The target is a DUF1934 domain-containing protein from Streptococcus sp. DD12.

Target sequence: MNTEIDVIEEVYQGEVVEKGATLYLRYRNQENEQVVLKGSDQEWVMSRFSRPKSIMRFSVEGLTQSFFVTHQGQLPIYIQTQSLVYEKNRSQVSMSYSLYLDAEGQEELAHYDLLVSWGNF

Starting nanobody, numbered sequentially along the chain: QVQLVESGGGLVQAGGSLRLACIASGRGFEFYNFAWFRQAPGKEREFVAAIRGLGGSTYYGESVKGRFTISRDNAKNTVYLQMNRLKPEDTAVYFCAAQNVFRPGIRDERRYDFWGQGTQVTVSS

Structure prediction before any mutation:
């Protein structure tokens, strides 16, 4: 298993909206694609409005499936969330996750640690 | 997980054309975005072109837009860069790079996990 240890930090102008227990973060990345990150204690979803659209769901319950559809049909990507910590009082969420080509976790594509913070900087 | 080998570089006269190939080995070719970057002596590495996996979009650096075309052949696990109307300023080592389709920053070299060794392109006057 290869672990990526390189640290990349980016800062974007964005919006923070709370609707009930769900927090929404919205910004545009370097490619001018809209990114929406929404979530709560149990689950966060990151949607990047690229072509194709990228949707990643991170869950305290672990394994989830990507929403990509390929022209060859069933080439799914699975997301295993090893940790998900939402600290509303610190305006941050962090997660550690792996991407797999199979539901059994035998074909790891990548592993990442992600920290998202928001506020006035 | 994926190994990348470039080919097709060489010496060409200004105004000519060259086609680079990047052959990817390993599984899951369709789940990778691929890019070409180039580096001229004494300069920083520069984004050239990228193509998303899963039938996705193409992207071009401003200096090559309209002259270069990136494409992929999923059956051959190969990414191509067709370079037309070459200029001496295009002289560089060209690198193929890959990131998984969930990775943001299609133009950002820091976001690419796998790299070829590069192929030299030299454009003479």
């Amino acid at each position: 298993m290869n672990t990526e240890i390189d640290v990349i930090e980016e800062v974007y102008q964005g919006e923070v909206v709370e609707k009930g227990a769900t927090l929404y973060l919205r910004y545009r990345n370097q490619e001018n694609e809209q990114v929406v990150l929404k979530g709560s204690d149990q689950e966060w979803v990151m949607s990047r409005f690229s072509r194709p659209k990228s949707i990643m769901r991170f869950s305290v319950e672990g394994l989830t499936q990507s929403f990509f559809v390929t022209h060859q049909g069933q080439l799914p990507i699975y997301i295993q969330t090893q940790s998900l910590v939402y600290e509303k009082n610190r305006s941050q969420v962090s997660m550690s996750y792996s991407l797999y080509l199979d539901a059994e976790g035998q074909e790891e594509l990548a592993h990442y640690d992600l920290l998202v913070s928001w506020g006035n900087f | 997980q994926v190994q990348l080998v470039e080919s097709g570089g060489g010496l060409v006269q200004a105004g000519g054309s060259l086609r680079l190939a990047c052959i990817a080995s390993g599984r899951g070719f369709e789940f990778y975005n691929f890019a070409w970057f180039r580096q001229a002596p004494g300069k920083e590495r520069e984004f050239v072109a990228a193509i998303r996996g899963l039938g996705g979009s193409t992207y071009y650096g401003e200096s090559v837009k309209g002259r270069f075309t990136i494409s992929r052949d999923n059956a051959k696990n190969t990414v191509y860069l067709q370079m037309n109307r070459l200029k001496p300023e295009d002289t560089a080592v060209y690198f193929c790079a890959a990131q998984n389709v969930f990775r943001p920053g299609i133009r950002d070299e820091r976001r690419y996990d796998f790299w070829g060794q590069g192929t030299q392109v030299t454009v003479s006057s």

All structures and outcomes here are computed predictions, not measurements.

Q: Binder Gly56, in CDR2, only grazes target Arg51 and Pro52. Is the G56I variant predicted to weaken or strengthen the association with the target?

A: It does neither in the model, so the starting design remains the running best. Ile56 merely brushes target Arg51, and its added bulk seems to find no surface to bury against.

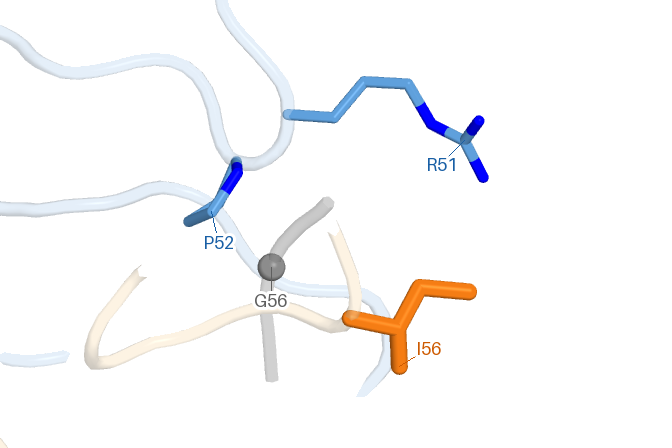
G56I near target Arg51 and Pro52, with the old side chain gray, the new one orange and target residues blue. Here and below, any dashes link polar atoms that lie close in one sampled model; the description keeps to bonds found in a majority of the models.

Q: Binder Asn33, in CDR1, has no lasting target contact, while Asn100, in CDR3, rests on target Leu109 and hydrogen-bonds to Tyr112. Before I order N33D/N100V, is it expected to hurt binding?

A: No, it is predicted to be essentially neutral and is not kept. Asp33 also makes no lasting contact, and Val100 lies against target Leu99. The new hydrophobic contact may roughly repay what the asparagine provided.

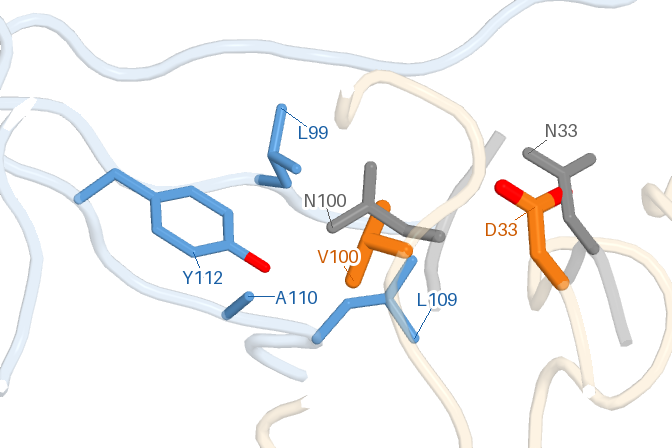
N33D/N100V with target Leu99, Leu109, Ala110 and Tyr112.

Q: Binder Arg52, in CDR2, forms a salt bridge with target Glu33 and touches Ser50, but sits near the like-charged Arg48. Would R52E be predicted to bind weaker than the running best, or stronger?

A: Probably neither; the prediction is roughly equal, and the swap is dropped. Glu52 only skims target Arg51. Relief from repulsion by Arg48 may offset the lost salt bridge.

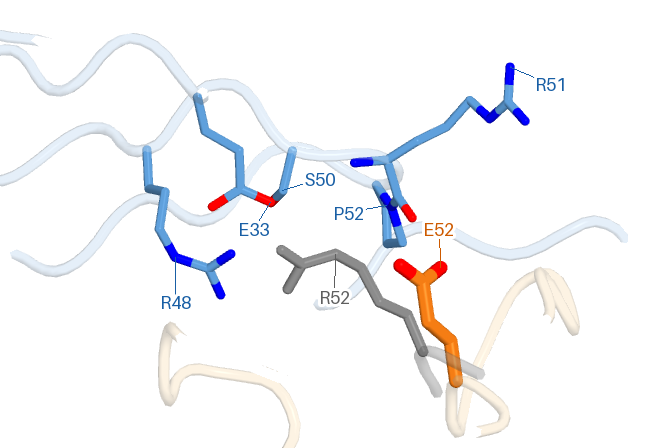
R52E with target Glu33, Arg48, Ser50 and Arg51.

Q: In CDR2, binder Gly55 has no steady contact, and Ser57 shares a backbone hydrogen bond with target Arg51. Is predicted binding preserved, improved or reduced following G55D/S57D?

A: Improved, and this becomes the running best. Asp55 barely reaches target Arg51, and Asp57 holds no contact. Elsewhere, binder Gln1, Phe31 and Arg103 gain contacts with target Glu108, Leu109 and Tyr112, respectively, while binder Arg52 loses its salt bridge. Negative charge near Arg51 may help, but the contacts do not clearly explain the gain or credit either swap.

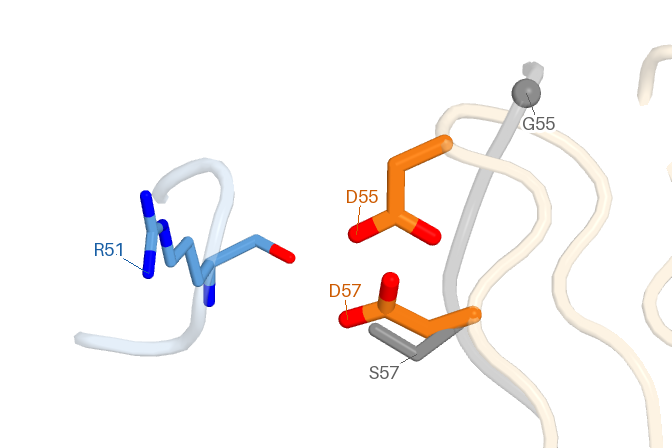
G55D/S57D near target Arg51, with the old binder laid onto the new pose.

Q: Binder Arg52 now lacks a steady partner, and Pro104, in CDR3, leans on target Arg48. Does R52K/P104S bind less well than the running best in the model?

A: No, it is predicted to bind just as well, and the running best stands. Lys52 hydrogen-bonds to the backbone of target Arg51, and Ser104 still leans on Arg48. That contact apparently does not require the proline ring.

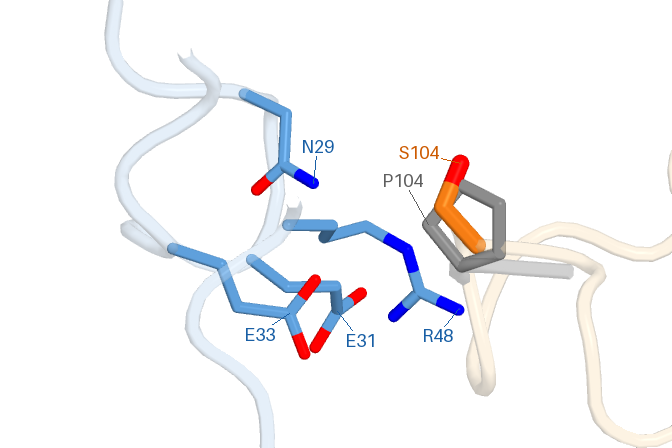
P104S with target Asn29, Glu31, Glu33 and Arg48.

Q: In CDR3, binder Val101 sits against target Phe68, and Arg103 both packs and hydrogen-bonds with target Tyr112. I need a binder predicted to be at least as good as the running best. Does V101F/R103W clear that bar?

A: No, its predicted binding falls short. Phe101 keeps the Phe68 contact and adds a backbone hydrogen bond to target Arg48. Trp103 covers target Tyr112 and Leu114 but loses the hydrogen bond, and binder Tyr32 and Asp113 lose packing too. The large rings may unsettle their neighbors, though neither can be blamed separately.

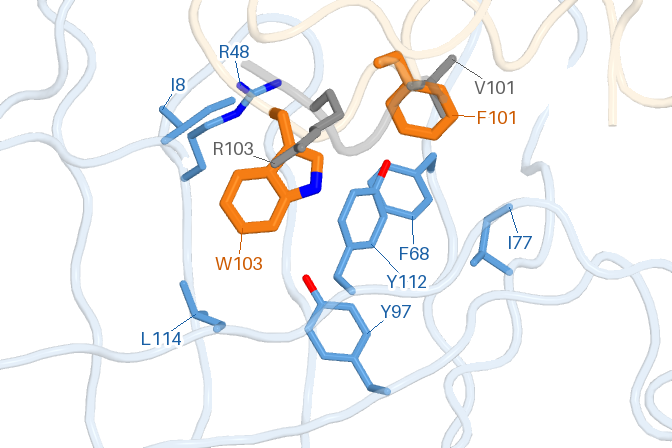
V101F/R103W with target Arg48, Phe68, Tyr112 and Leu114.

Q: Binder Leu54, in CDR2, touches target Pro52 and Phe68, while Asp57 has no regular partner. Binder Phe102, in CDR3, nestles among target Met56, Phe68, Ile77 and Leu99, its backbone hydrogen-bonded to Arg48. Does L54F/D57S/F102P weaken or strengthen the modelled association?

A: It weakens it greatly in the model and is discarded. No reliable pose emerges, so there are no new contacts to read. Proline is a plausible suspect, since it constrains the backbone and would cover less of the hydrophobic patch, but this step cannot separate the three swaps.

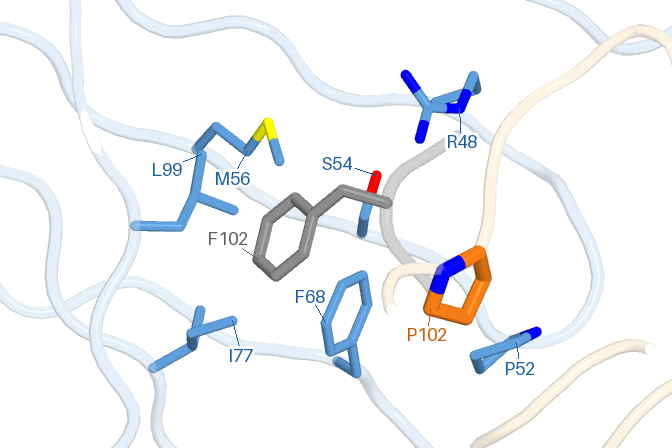
F102P with target Arg48, Met56, Phe68, Ile77 and Leu99.

Q: In the running best, binder Asn100 hydrogen-bonds to target Tyr112. Before N100V alone goes on the order sheet, is it predicted to hurt binding?

A: No, the computed effect is essentially neutral, and it is set aside. Val100 fits against target Leu99 and Leu109, while binder Arg103 also loses its hydrogen bond to Tyr112. Hydrophobic packing seems to replace polar contacts about evenly.

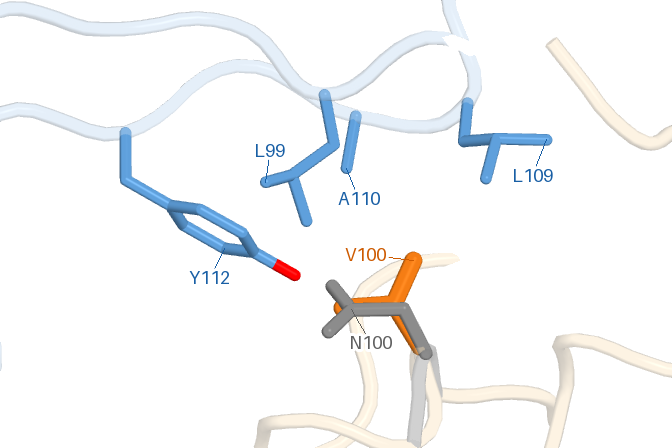
N100V with target Leu99, Leu109, Ala110 and Tyr112.

Q: In CDR3, binder Phe102 occupies the hydrophobic patch, and the backbone of Gly105 hydrogen-bonds to target Glu31. Binder Arg110 lies on target Ile8 and forms a salt bridge with Glu10. Would F102I/G105V/R110I be expected to bind weaker than the running best, or stronger?

A: Weaker, most likely, so it is not kept. The pose shifts. Ile102 retains the bond to target Arg48 and touches Met56, Leu99 and Tyr112, but Val105 loses the Glu31 bond and Ile110 holds no contact. Those lost polar links may be the cost, although no swap is isolated.

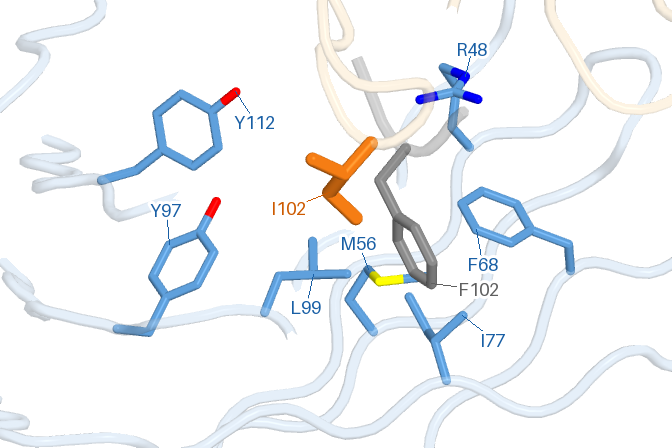
F102I with target Arg48, Met56, Phe68, Leu99 and Tyr112.

Q: Binder Arg110 packs against target Ile8 and pairs with Glu10. Is modelled binding preserved, improved or reduced following R110S alone?

A: Reduced in the model, so Arg110 stays. Ser110 loses both contacts and only grazes target Asp6. Arginine's reach and positive charge probably suit this acidic stretch, which also fits the isoleucine result in the previous step.

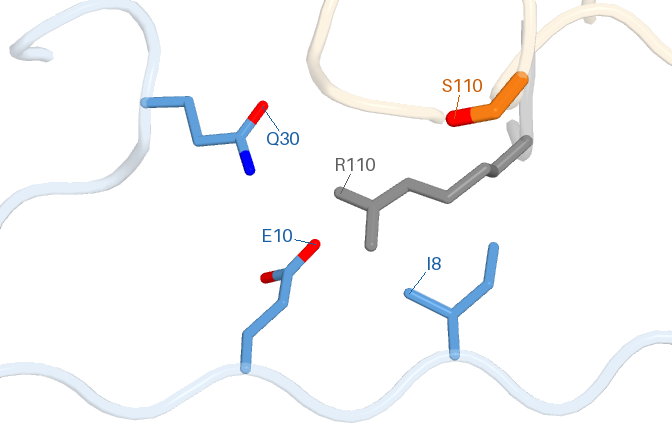
R110S with target Ile8, Glu10 and Gln30.

Q: Next door, binder Arg111 also touches target Ile8 and forms a salt bridge with Glu10. Is R111L predicted to bind less well than the running best?

A: No, just as well in the model, and the running best is unchanged. Leu111 keeps the Ile8 contact without the salt bridge, while binder Asp55 gains one with target Arg51. Charge appears more dispensable at 111 than at 110, perhaps because Arg110 remains to pair with Glu10.

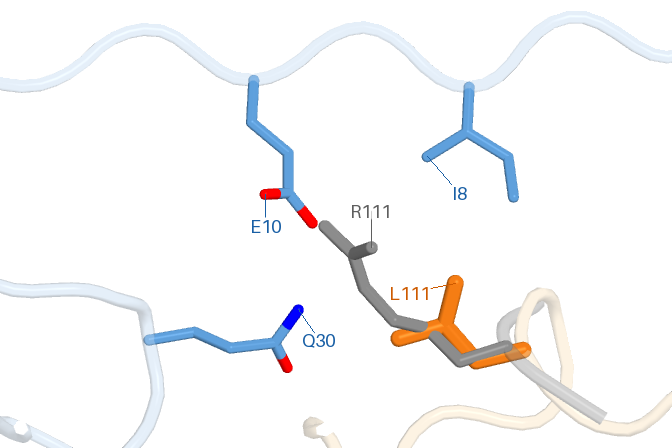
R111L with target Ile8, Glu10 and Gln30.

Q: In CDR1, binder Phe31 rests on target Leu75, Leu101 and Leu109, and Tyr32 also rests on Leu109. Does F31W/Y32E at least match the predicted binding of the running best?

A: No, it falls short in the prediction and is dropped. The pose moves, Trp31 settles on target Phe68, Ile77 and Leu101, and Glu32 finds no steady partner. A carboxylate is a poor substitute for a ring against leucine, and the larger tryptophan may also displace the loop.

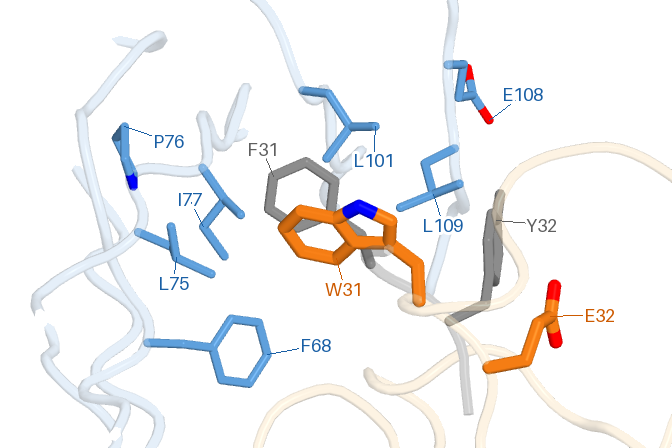
F31W/Y32E with target Phe68, Leu75, Ile77, Leu101 and Leu109.

Q: Binder Gly28, in CDR1, scarcely reaches target Leu101. Is G28M computed to weaken or strengthen the association?

A: It does neither in the model and is left out. Met28 does pack against target Leu101, but binder Gln1, Arg27 and Phe31 lose contacts with target Glu108, Glu107 and Leu109, respectively. The gains and losses may cancel.

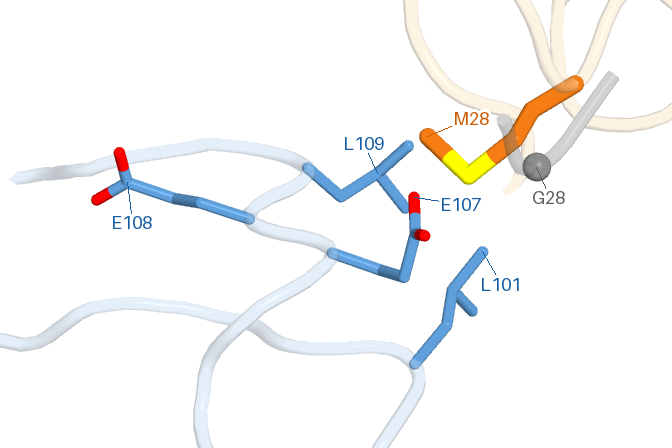
G28M with target Leu101, Glu107, Glu108 and Leu109.

Q: Binder Asn100 hydrogen-bonds to target Tyr112, and binder Phe102 lies among target Met56, Phe68, Ile77 and Leu99. Binder Arg111 contacts target Ile8 and Glu10. Before I order N100V/F102I/R111Y, is it expected to hurt binding?

A: No, it is actually predicted to help, and it becomes the running best. Val100 meets target Leu99 and Leu109. Ile102 gives up Ile77 but keeps the rest of the patch and the backbone bond to Arg48. Tyr111 lies across target Ile8 and Glu10 and hydrogen-bonds to the latter, so it may offer both packing and a polar link. N100V alone is neutral, which points to the other swaps or the combination.

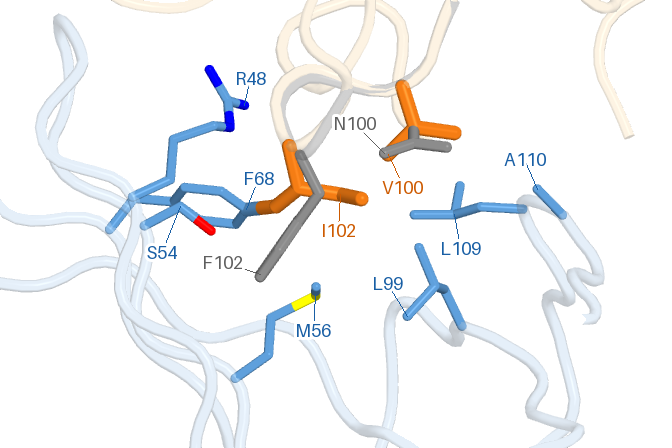
N100V and F102I with target Arg48, Met56, Phe68, Leu99 and Leu109.

Q: Binder Tyr32 touches target Leu109, and binder Ile102 touches target Met56, Phe68 and Leu99. Binder Asp113, in CDR3, packs and hydrogen-bonds with target Tyr112. Would Y32M/I102V/D113L be predicted to bind weaker than the running best, or stronger?

A: Probably weaker, so the running best holds. Met32 keeps the Leu109 contact, but the shorter Val102 no longer reaches Leu99, and Leu113 touches Tyr112 without a hydrogen bond. Either loss could matter, and the swaps cannot be judged individually.

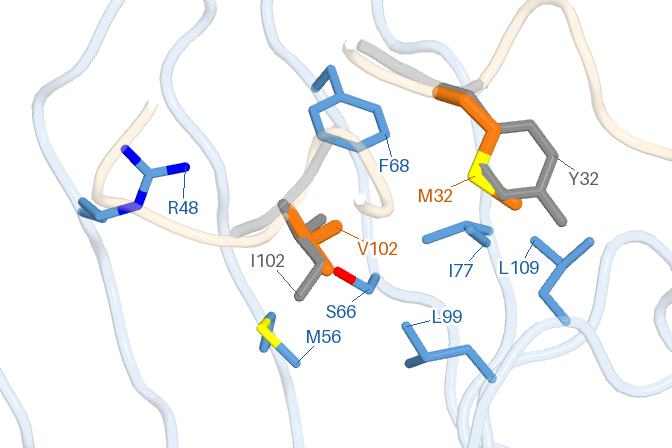
Y32M and I102V with target Met56, Phe68, Leu99 and Leu109.

Q: Binder Phe31 now sits against target Ile77 and Leu101. Is predicted binding preserved, improved or reduced following F31Y?

A: Improved in the model, and the swap is kept. Tyr31 contacts target Leu75, Pro76, Ile77, Leu101 and Leu109, and hydrogen-bonds to the Pro76 backbone. The added hydroxyl probably anchors the ring in this hydrophobic site without the bulk of tryptophan. Binder Arg27, Glu30 and Leu54 gain packing as well.

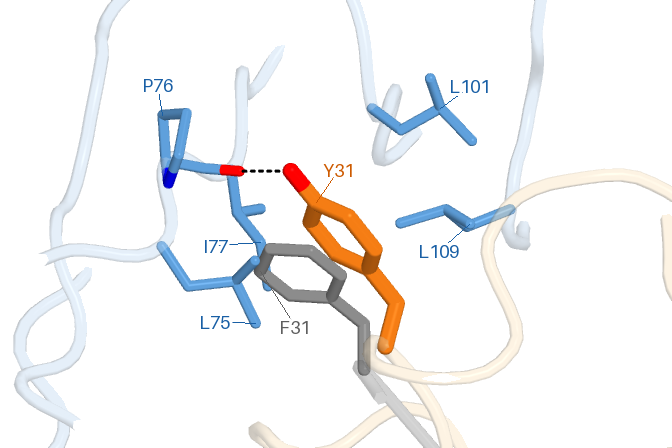
F31Y with target Leu75, Pro76, Ile77, Leu101 and Leu109.

The best design overall carries F31Y/G55D/S57D/N100V/F102I/R111Y. It has a confidently modelled interface and is predicted to bind far better than the start.

Final sequence: QVQLVESGGGLVQAGGSLRLACIASGRGFEYYNFAWFRQAPGKEREFVAAIRGLDGDTYYGESVKGRFTISRDNAKNTVYLQMNRLKPEDTAVYFCAAQVVIRPGIRDERYYDFWGQGTQVTVSS

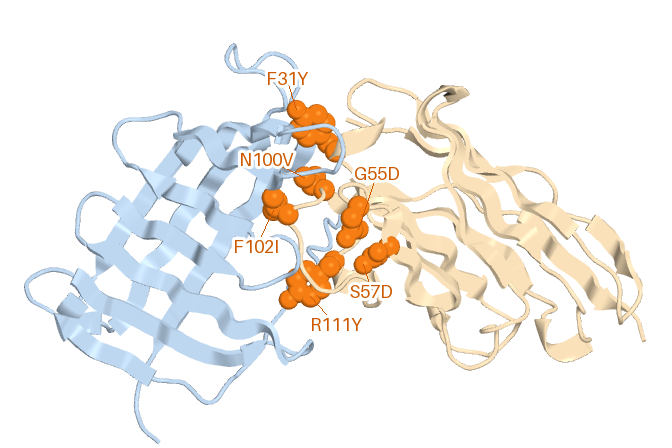
The final complex, with the target pale blue, the binder pale orange and the side chains that differ from the start as orange spheres.

The predictions favor a binder that covers the target's hydrophobic strands and secures that packing with hydrogen bonds. At binder position 31 they favor tyrosine, whose ring lies among target Leu75, Ile77, Leu101 and Leu109 while it bonds to the Pro76 backbone. Position 102 suits isoleucine or phenylalanine, large enough to span target Met56, Phe68 and Leu99, with its backbone bonded to Arg48. Binder Tyr32 and Val100 against target Leu109, and binder Leu54 against target Phe68, extend this packing.

Around it, the predictions favor arginine at binder position 110, facing target Ile8 and Glu10, while 111 can do without charge. The best design also keeps binder Arg103 and Asp113 hydrogen-bonded to target Tyr112, and binder Gly105 to target Glu31. Its aspartates at 55 and 57 are favored as a pair, for uncertain reasons.

The clearest thing to avoid is trading Arg110 for a short, uncharged side chain. Proline or valine at 102, tryptophan at 31, glutamate at 32, large rings at 101 and 103, valine at 105 and leucine at 113 also deserve caution, though each fares poorly only alongside other swaps. Added bulk at 28 or 56 and charge reversal at 52 bring no predicted gain.